The starting design was a 120-residue nanobody that lay across strands and neighbouring helices of its target, an ASCH domain-containing protein. All structures and binding outcomes here were predicted, and none were measured.

Target: MDKLFKMHTFNIDKKWLDLIKSGEKKSEIRRYYLPLEGKKVGLMNNDTDKIELIITIGIILDLKELEPEDLELIFEEAKIDEEFKKYYPCNYLYTIKKVETVH

Starting nanobody: QVQLQESGGGSVQAGGSLRLSCVASGSDLSIFNVDWYRQAPGKQRELVAGILTRGIAGYGDFVKGRFTISRDNAKNTVYLQMDSLKPEDTAVYYCAAPRILGVNNNLEYWGHGTQVTVSS

Predicted starting complex, target first:
Amino acid sequence: MDKLFKMHTFNIDKKWLDLIKSGEKKSEIRRYYLPLEGKKVGLMNNDTDKIELIITIGIILDLKELEPEDLELIFEEAKIDEEFKKYYPCNYLYTIKKVETVH
Amino acid sequence: QVQLQESGGGSVQAGGSLRLSCVASGSDLSIFNVDWYRQAPGKQRELVAGILTRGIAGYGDFVKGRFTISRDNAKNTVYLQMDSLKPEDTAVYYCAAPRILGVNNNLEYWGHGTQVTVSS
Repeated sequence: MDKLFKMHTFNIDKKWLDLIKSGEKKSEIRRYYLPLEGKKVGLMNNDTDKIELIITIGIILDLKELEPEDLELIFEEAKIDEEFKKYYPCNYLYTIKKVETVH
Repeated sequence: QVQLQESGGGSVQAGGSLRLSCVASGSDLSIFNVDWYRQAPGKQRELVAGILTRGIAGYGDFVKGRFTISRDNAKNTVYLQMDSLKPEDTAVYYCAAPRILGVNNNLEYWGHGTQVTVSS
């Protein structure tokens, strides 16, 4: 009988997962706030339904409260392009401070 | 190797203020995001505030606008200004400088901590 996993999980597309693996993408943008500061989160590959990485969340920023010039820097660092911004509610930035394999 | 040293802790009455400093040596702190954590006895360490290399700051939910993190790269120092202190803020405060280089390739530097005690 399987036990419930205690760690929160983010579903993520392979392209973003690969950028986090390489160290190029250092933050994740989500619609909703969850109180995950300093917590570990599993990143689940949308194609395989497997958790491939464990990340540790740093600070979480409410993007509605930032000045436009700070927002530009945030989107660049999160690897978010203009097309993504048109279709996805970019409300909260979850900074990543640690990236680990699932053992 | 980066070495971090906190200072500015001490005892204050509820409603008081303290300013913590985190000074780095051995490397330029300007290339690191810097966080403040705290840990009270018997409790898990919790993130208080963080500041990105470009100066954008964020805070734990419990801070409620009472604390301000800032950096002075010329002095290789990050500050935590703590106002409207409550007895619940009593803890050892640590600064940390994490930097991700890749999967399982994470730099993590910690200070030794400074005690903050708030009396009711």

Numbering runs sequentially along each chain, without an antibody scheme. The nanobody's CDR3 followed the target's terminal strand, from I96 to T101. CDR2 met target I59 and L61 and the helix carrying D70, L73, I74 and E77, while framework Y37 hydrogen-bonded to target K97. Every substitution was made in the nanobody, and each mutant was compared with its parent, the best design so far.

## Mutant 1: G50->D

G50 in CDR2 only grazed target I59. With G50->D, the binder was predicted to bind far worse. No reliable pose emerged, but a carboxylate beside a hydrophobic side chain probably cost too much to desolvate.

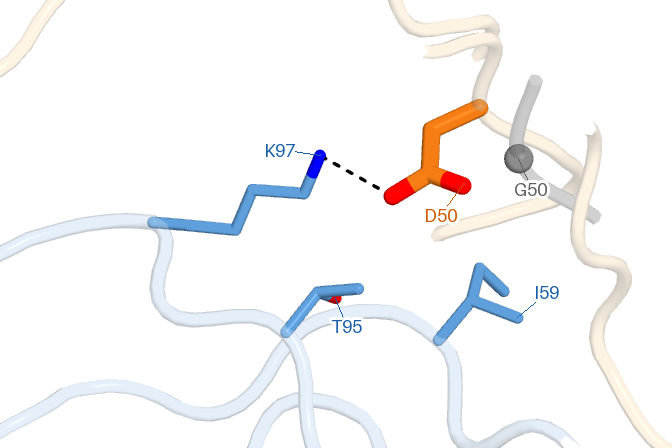
G50->D near target I59, T95 and K97, with the old side chain gray, the new one orange and target residues blue. Only one of the repeated predictions is pictured each time, with dashes for its possible hydrogen bonds; some don't hold up in repeat predictions, and the text doesn't count them.

## Mutant 2: A57->I

A57 in CDR2 lay at the fringe of target I59 and L61. When A57->I was introduced, the computed verdict was impairment. The complex could not be placed with confidence, so the contacts offered no explanation.

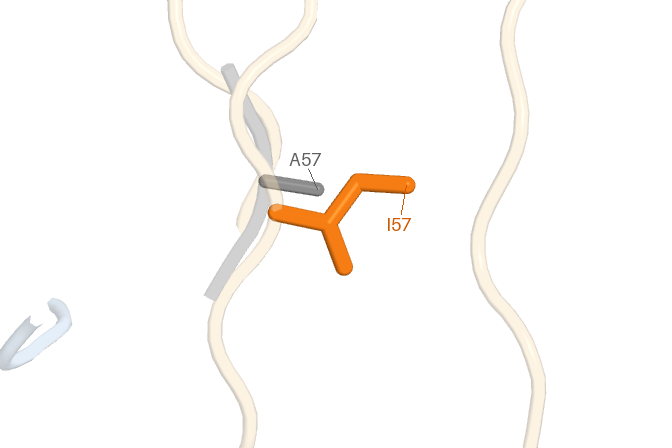
A57->I, with no target residue close enough to be drawn.

## Mutant 3: L52->E + N106->D

L52 in CDR2 rested on target I59, while N106 in CDR3 touched target K98 and hydrogen-bonded to the V99 backbone. With both substitutions, the modelled grip was far worse, and the pose was uncertain. Either could have been responsible: glutamate put charge at a hydrophobic contact, and aspartate removed a hydrogen-bond donor.

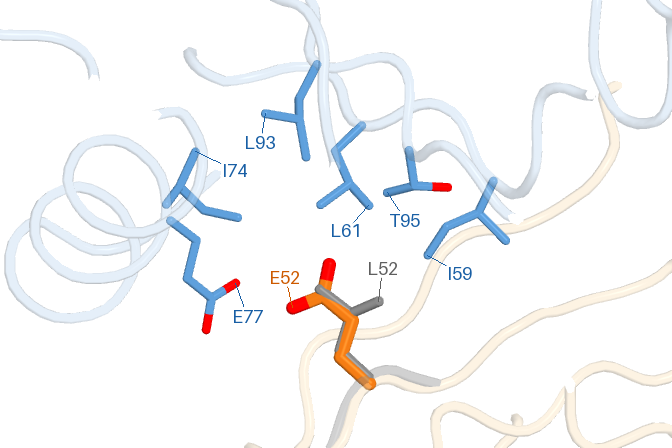
L52->E laid onto the parent's pose, near target I59, L61, I74 and T95.

## Mutant 4: G50->D + R54->Q

G50 skimmed target I59, and R54 in CDR2 lay against target L73 and formed a salt bridge with E77. The prediction for this pair was a large setback, without a dependable pose. G50->D had done similar damage alone, so little could be learned about glutamine.

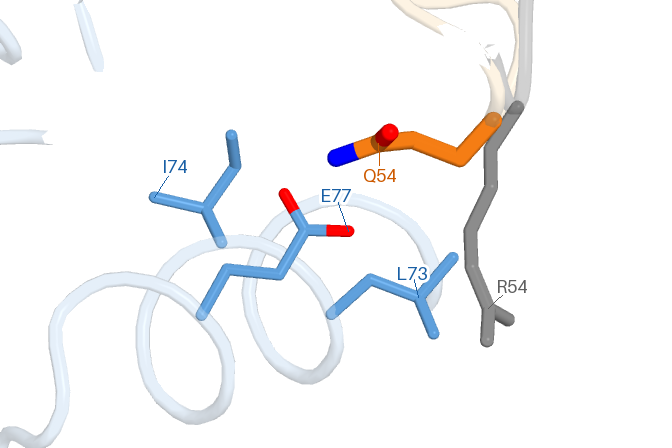
R54->Q laid onto the parent's pose, near target L73, I74 and E77.

## Mutant 5: P98->Y

P98 in CDR3 leaned on target K97. The binder bearing P98->Y was predicted to engage the target far more tightly than the parent did. Tyrosine kept that contact, and its ring probably gave the long lysine side chain a broader surface. Elsewhere, binder D35 gained a salt bridge to K97, L52 reached target T95, and V103 made a backbone hydrogen bond with target K21. This mutant became the parent.

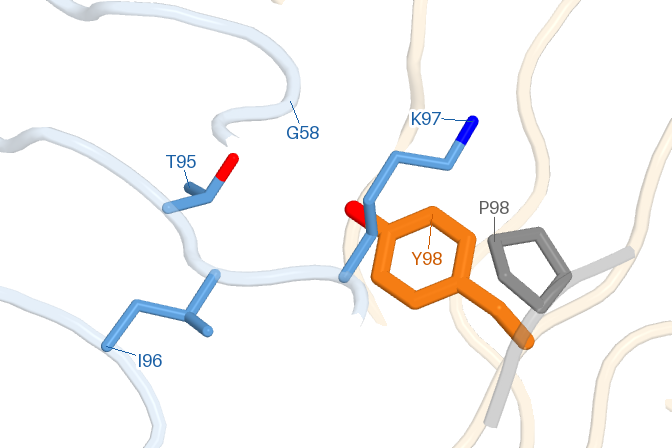
P98->Y beside target G58, T95, I96 and K97.

## Mutant 6: I56->V

I56 in CDR2 sat against target D70 and I74. With I56->V, the binder was expected to bind about equally well. Valine kept those contacts and reached target L66, suggesting that a smaller hydrophobic group sufficed. The parent was retained.

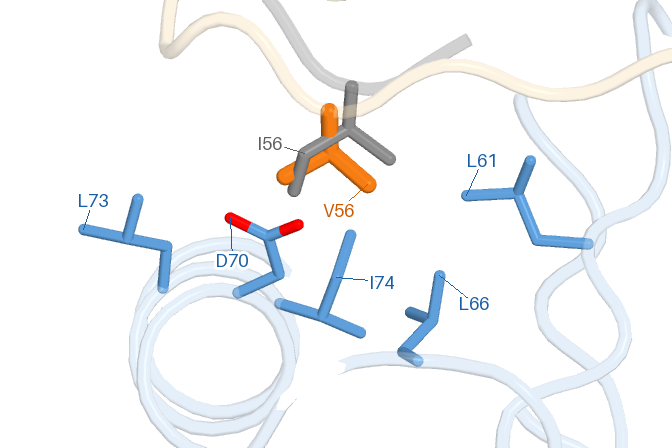
I56->V among target L61, L66, D70, L73 and I74.

## Mutant 7: R54->S + G58->F

R54 contacted target L73 and E77, and G58 in CDR2 brushed target I59 and L61. For the two substitutions together, the computed verdict was impairment. Serine kept only L73, phenylalanine settled on I59, and binder L52 lost its hold on target I59 and T95. The ring may have displaced L52, although neither substitution was isolated.

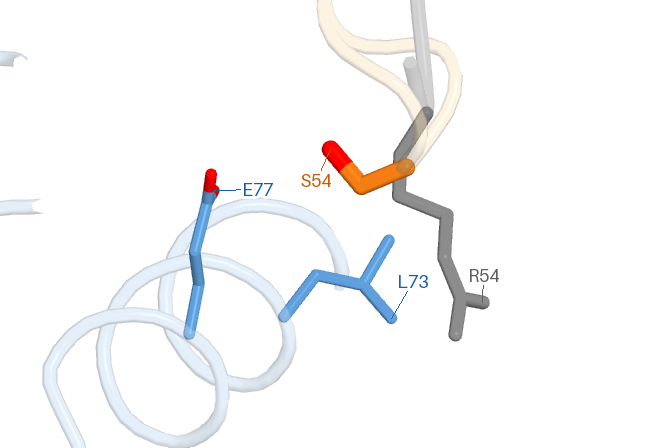
R54->S beside target L73 and E77.

## Mutant 8: R54->I

R54 still lay on target L73 and paired with E77. With R54->I, the binder gripped the target better in the prediction. Isoleucine stayed on L73 without the salt bridge, and binder L47 regained contact with target E37. A compact hydrophobic group apparently suited this helix better than flexible arginine, since exposed salt bridges often contribute little. The substitution was carried forward.

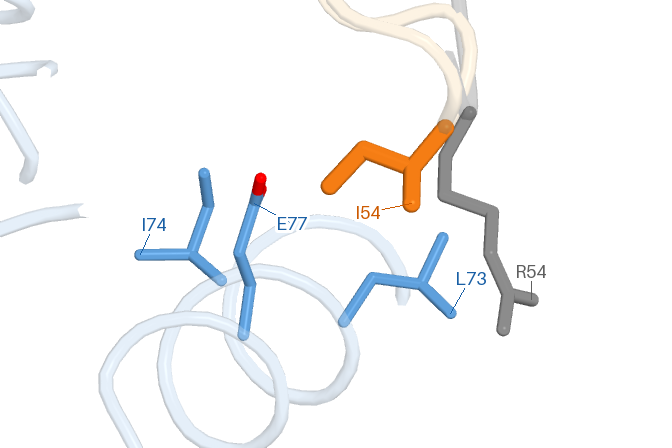
R54->I facing target L73, I74 and E77.

## Mutant 9: E108->Y

E108 in CDR3 formed a salt bridge with target K98. E108->Y was predicted to be a setback. Tyrosine only just reached target K97, so it probably gave up a charge pair without supplying useful packing in return.

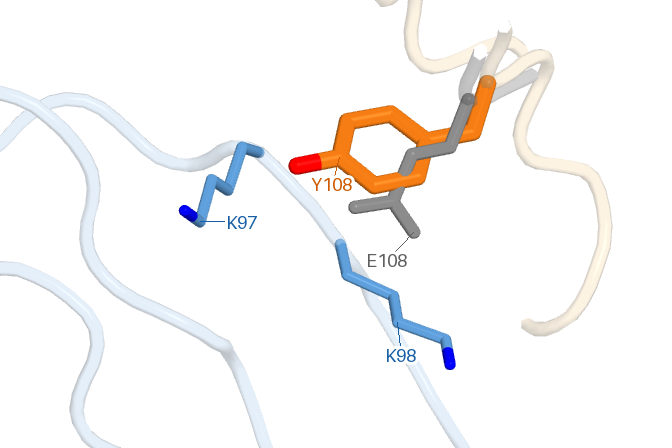
E108->Y near target K97 and K98.

## Mutant 10: G58->P

G58 made only glancing contact with target I59 and L61. The binder bearing G58->P was modelled as engaging the target less tightly than the parent did. Proline pressed against both residues, but binder E108 lost its salt bridge to target K98. Both replacements of G58 had now appeared in poorer mutants, hinting that glycine's small size or flexibility mattered.

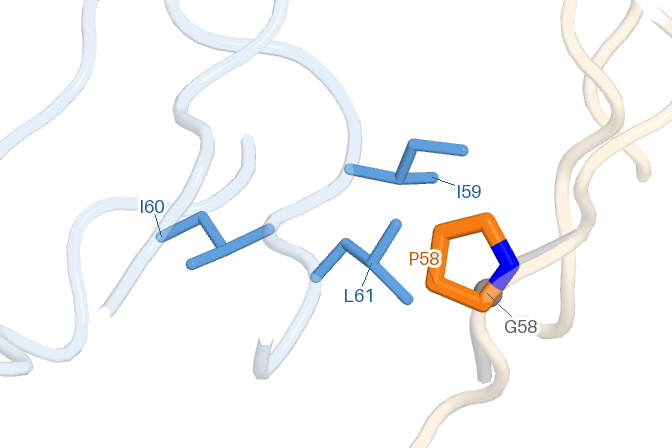
G58->P against target I59, I60 and L61.

## Mutant 11: I56->F

In this parent, I56 touched target L66, D70 and I74. With I56->F, the binder was expected to bind about as well as before. The ring extended to target L61 and L73, yet the wider contact brought no clear benefit. This site seemed to accept hydrophobic groups of several sizes, and isoleucine stayed.

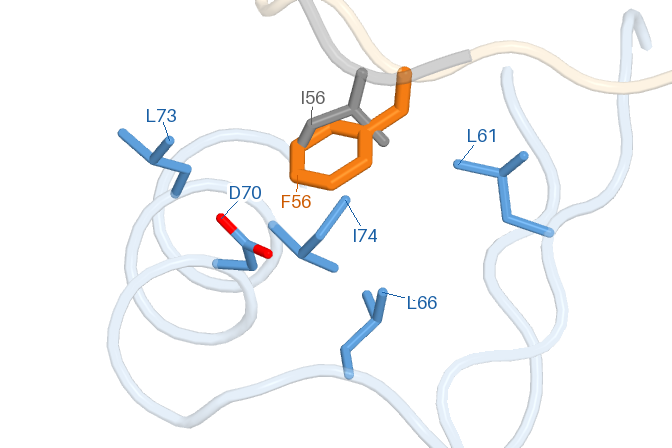
I56->F among target L61, L66, D70, L73 and I74.

## Mutant 12: L52->Q + Y98->S

L52 covered target I59 and T95, and Y98 lay along target K97. When both substitutions were introduced, the predicted verdict was impairment. The new residues kept the same partners, but each offered less nonpolar surface. Losing the ring fitted the earlier gain from tyrosine, though glutamine may also have contributed.

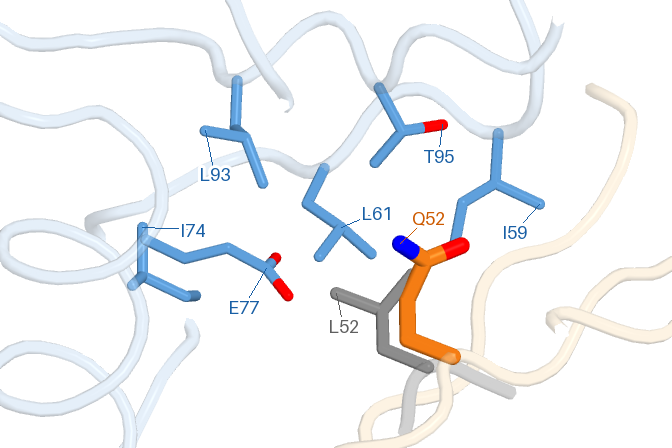
L52->Q near target I59, L61, I74 and T95.

## Mutant 13: I100->F

I100 in CDR3 nestled against target I96, K97 and V99 and made a backbone hydrogen bond to K26. With I100->F, the computed grip was about the same. Phenylalanine kept that bond and traded K97 for packing with target G23 and K26, apparently an even exchange. The parent was unchanged.

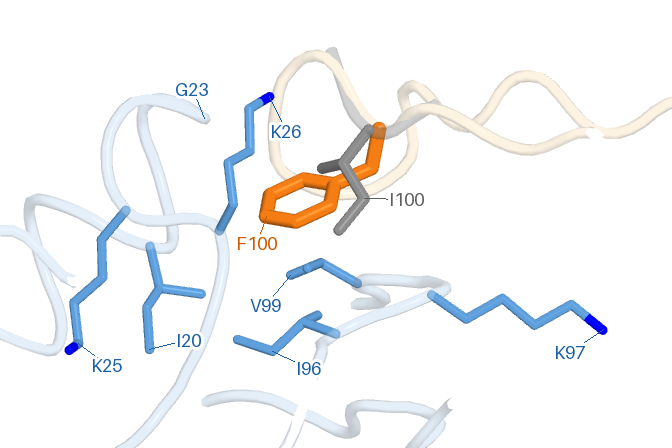
I100->F near target G23, K26, I96, K97 and V99.

## Mutant 14: I100->V + V103->A

I100 held the contacts just described, while V103 in CDR3 touched target K21, L53, E100 and T101. The prediction for this pair was an improvement. Valine lay against target K97, K98 and V99, alanine touched only K21, and the backbone hydrogen bonds to K26 and K21 survived. Binder N104 added packing with target T101, although E108 lost its salt bridge. Smaller side chains may have let the loop settle better, but neither could be credited alone. Both were carried forward.

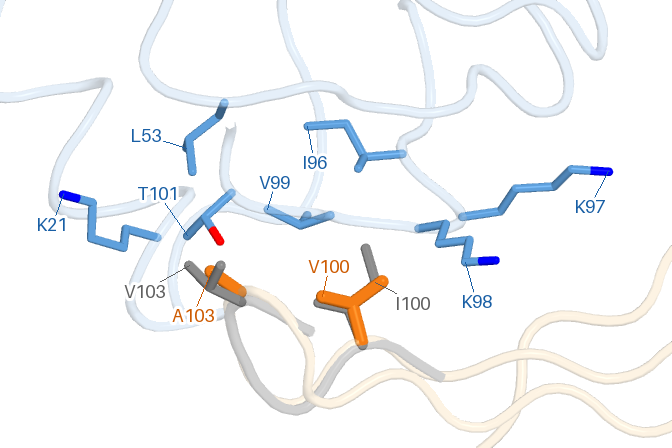
I100->V + V103->A along target K21, L53, K97, K98, V99 and T101.

## Mutant 15: Y98->R

Y98 remained against target K97. The binder bearing Y98->R was predicted to engage the target far less tightly than the parent did. No trustworthy pose was obtained. Arginine probably faced repulsion from the lysine, besides removing the aromatic surface.

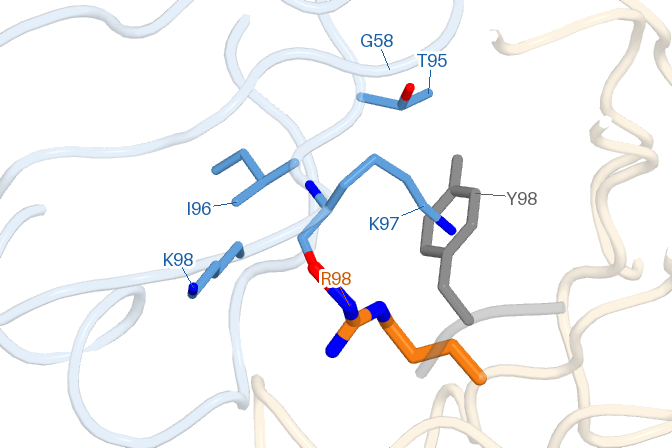
Y98->R near target T95, I96, K97 and K98.

## Mutant 16: G50->D + A103->I

G50 lay just within reach of target I59, and A103 touched and hydrogen-bonded to target K21. With both substitutions, the binder was expected to bind worse. This time aspartate was modelled against I59, and binder L52 lost that contact. Isoleucine kept the backbone bond and spread over target L53, V99, E100 and T101. Its history made aspartate the likelier cause, but isoleucine was not tested alone.

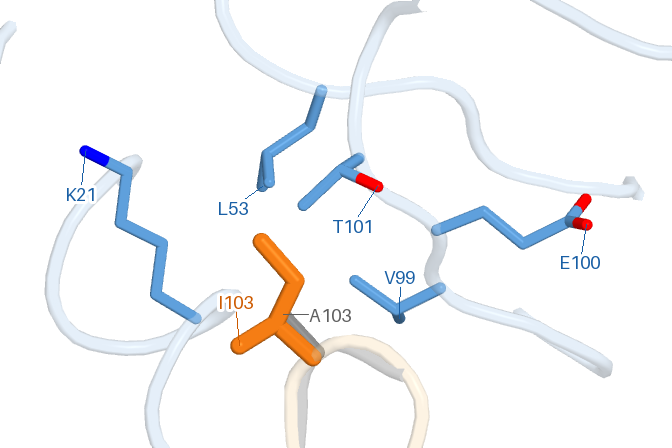
A103->I among target K21, L53, V99, E100 and T101.

## What the target asked of a binder

The best design overall was mutant 14, carrying R54->I + P98->Y + I100->V + V103->A. It had a confidently modelled interface and was predicted to bind far better than the starting nanobody.

Final nanobody: QVQLQESGGGSVQAGGSLRLSCVASGSDLSIFNVDWYRQAPGKQRELVAGILTIGIAGYGDFVKGRFTISRDNAKNTVYLQMDSLKPEDTAVYYCAAYRVLGANNNLEYWGHGTQVTVSS

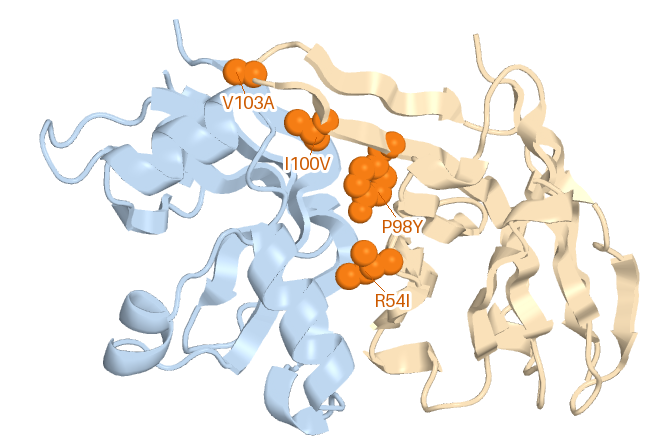
The final complex, with the target pale blue, the binder pale orange and side chains that differ from the start shown as orange spheres.

In CDR3, the predictions favored tyrosine at binder position 98 against target K97, and valine at 100 together with alanine at 103. Hydrogen bonds anchored this loop: from those two backbones to target K26 and K21, from N104 to target V99 and T101, and from N106 to V99. Framework Y37 added its bond to K97.

In CDR2, they favored hydrophobic side chains: leucine at 52 over target I59, isoleucine at 54 on target L73, and valine, isoleucine or phenylalanine at 56 near target I74. Positions 50, 57 and 58 fared best with their original small residues.

The predictions argued against acidic groups beside target I59, arginine facing target K97, and tyrosine in place of binder E108. Added bulk often widened contact without improving predicted binding.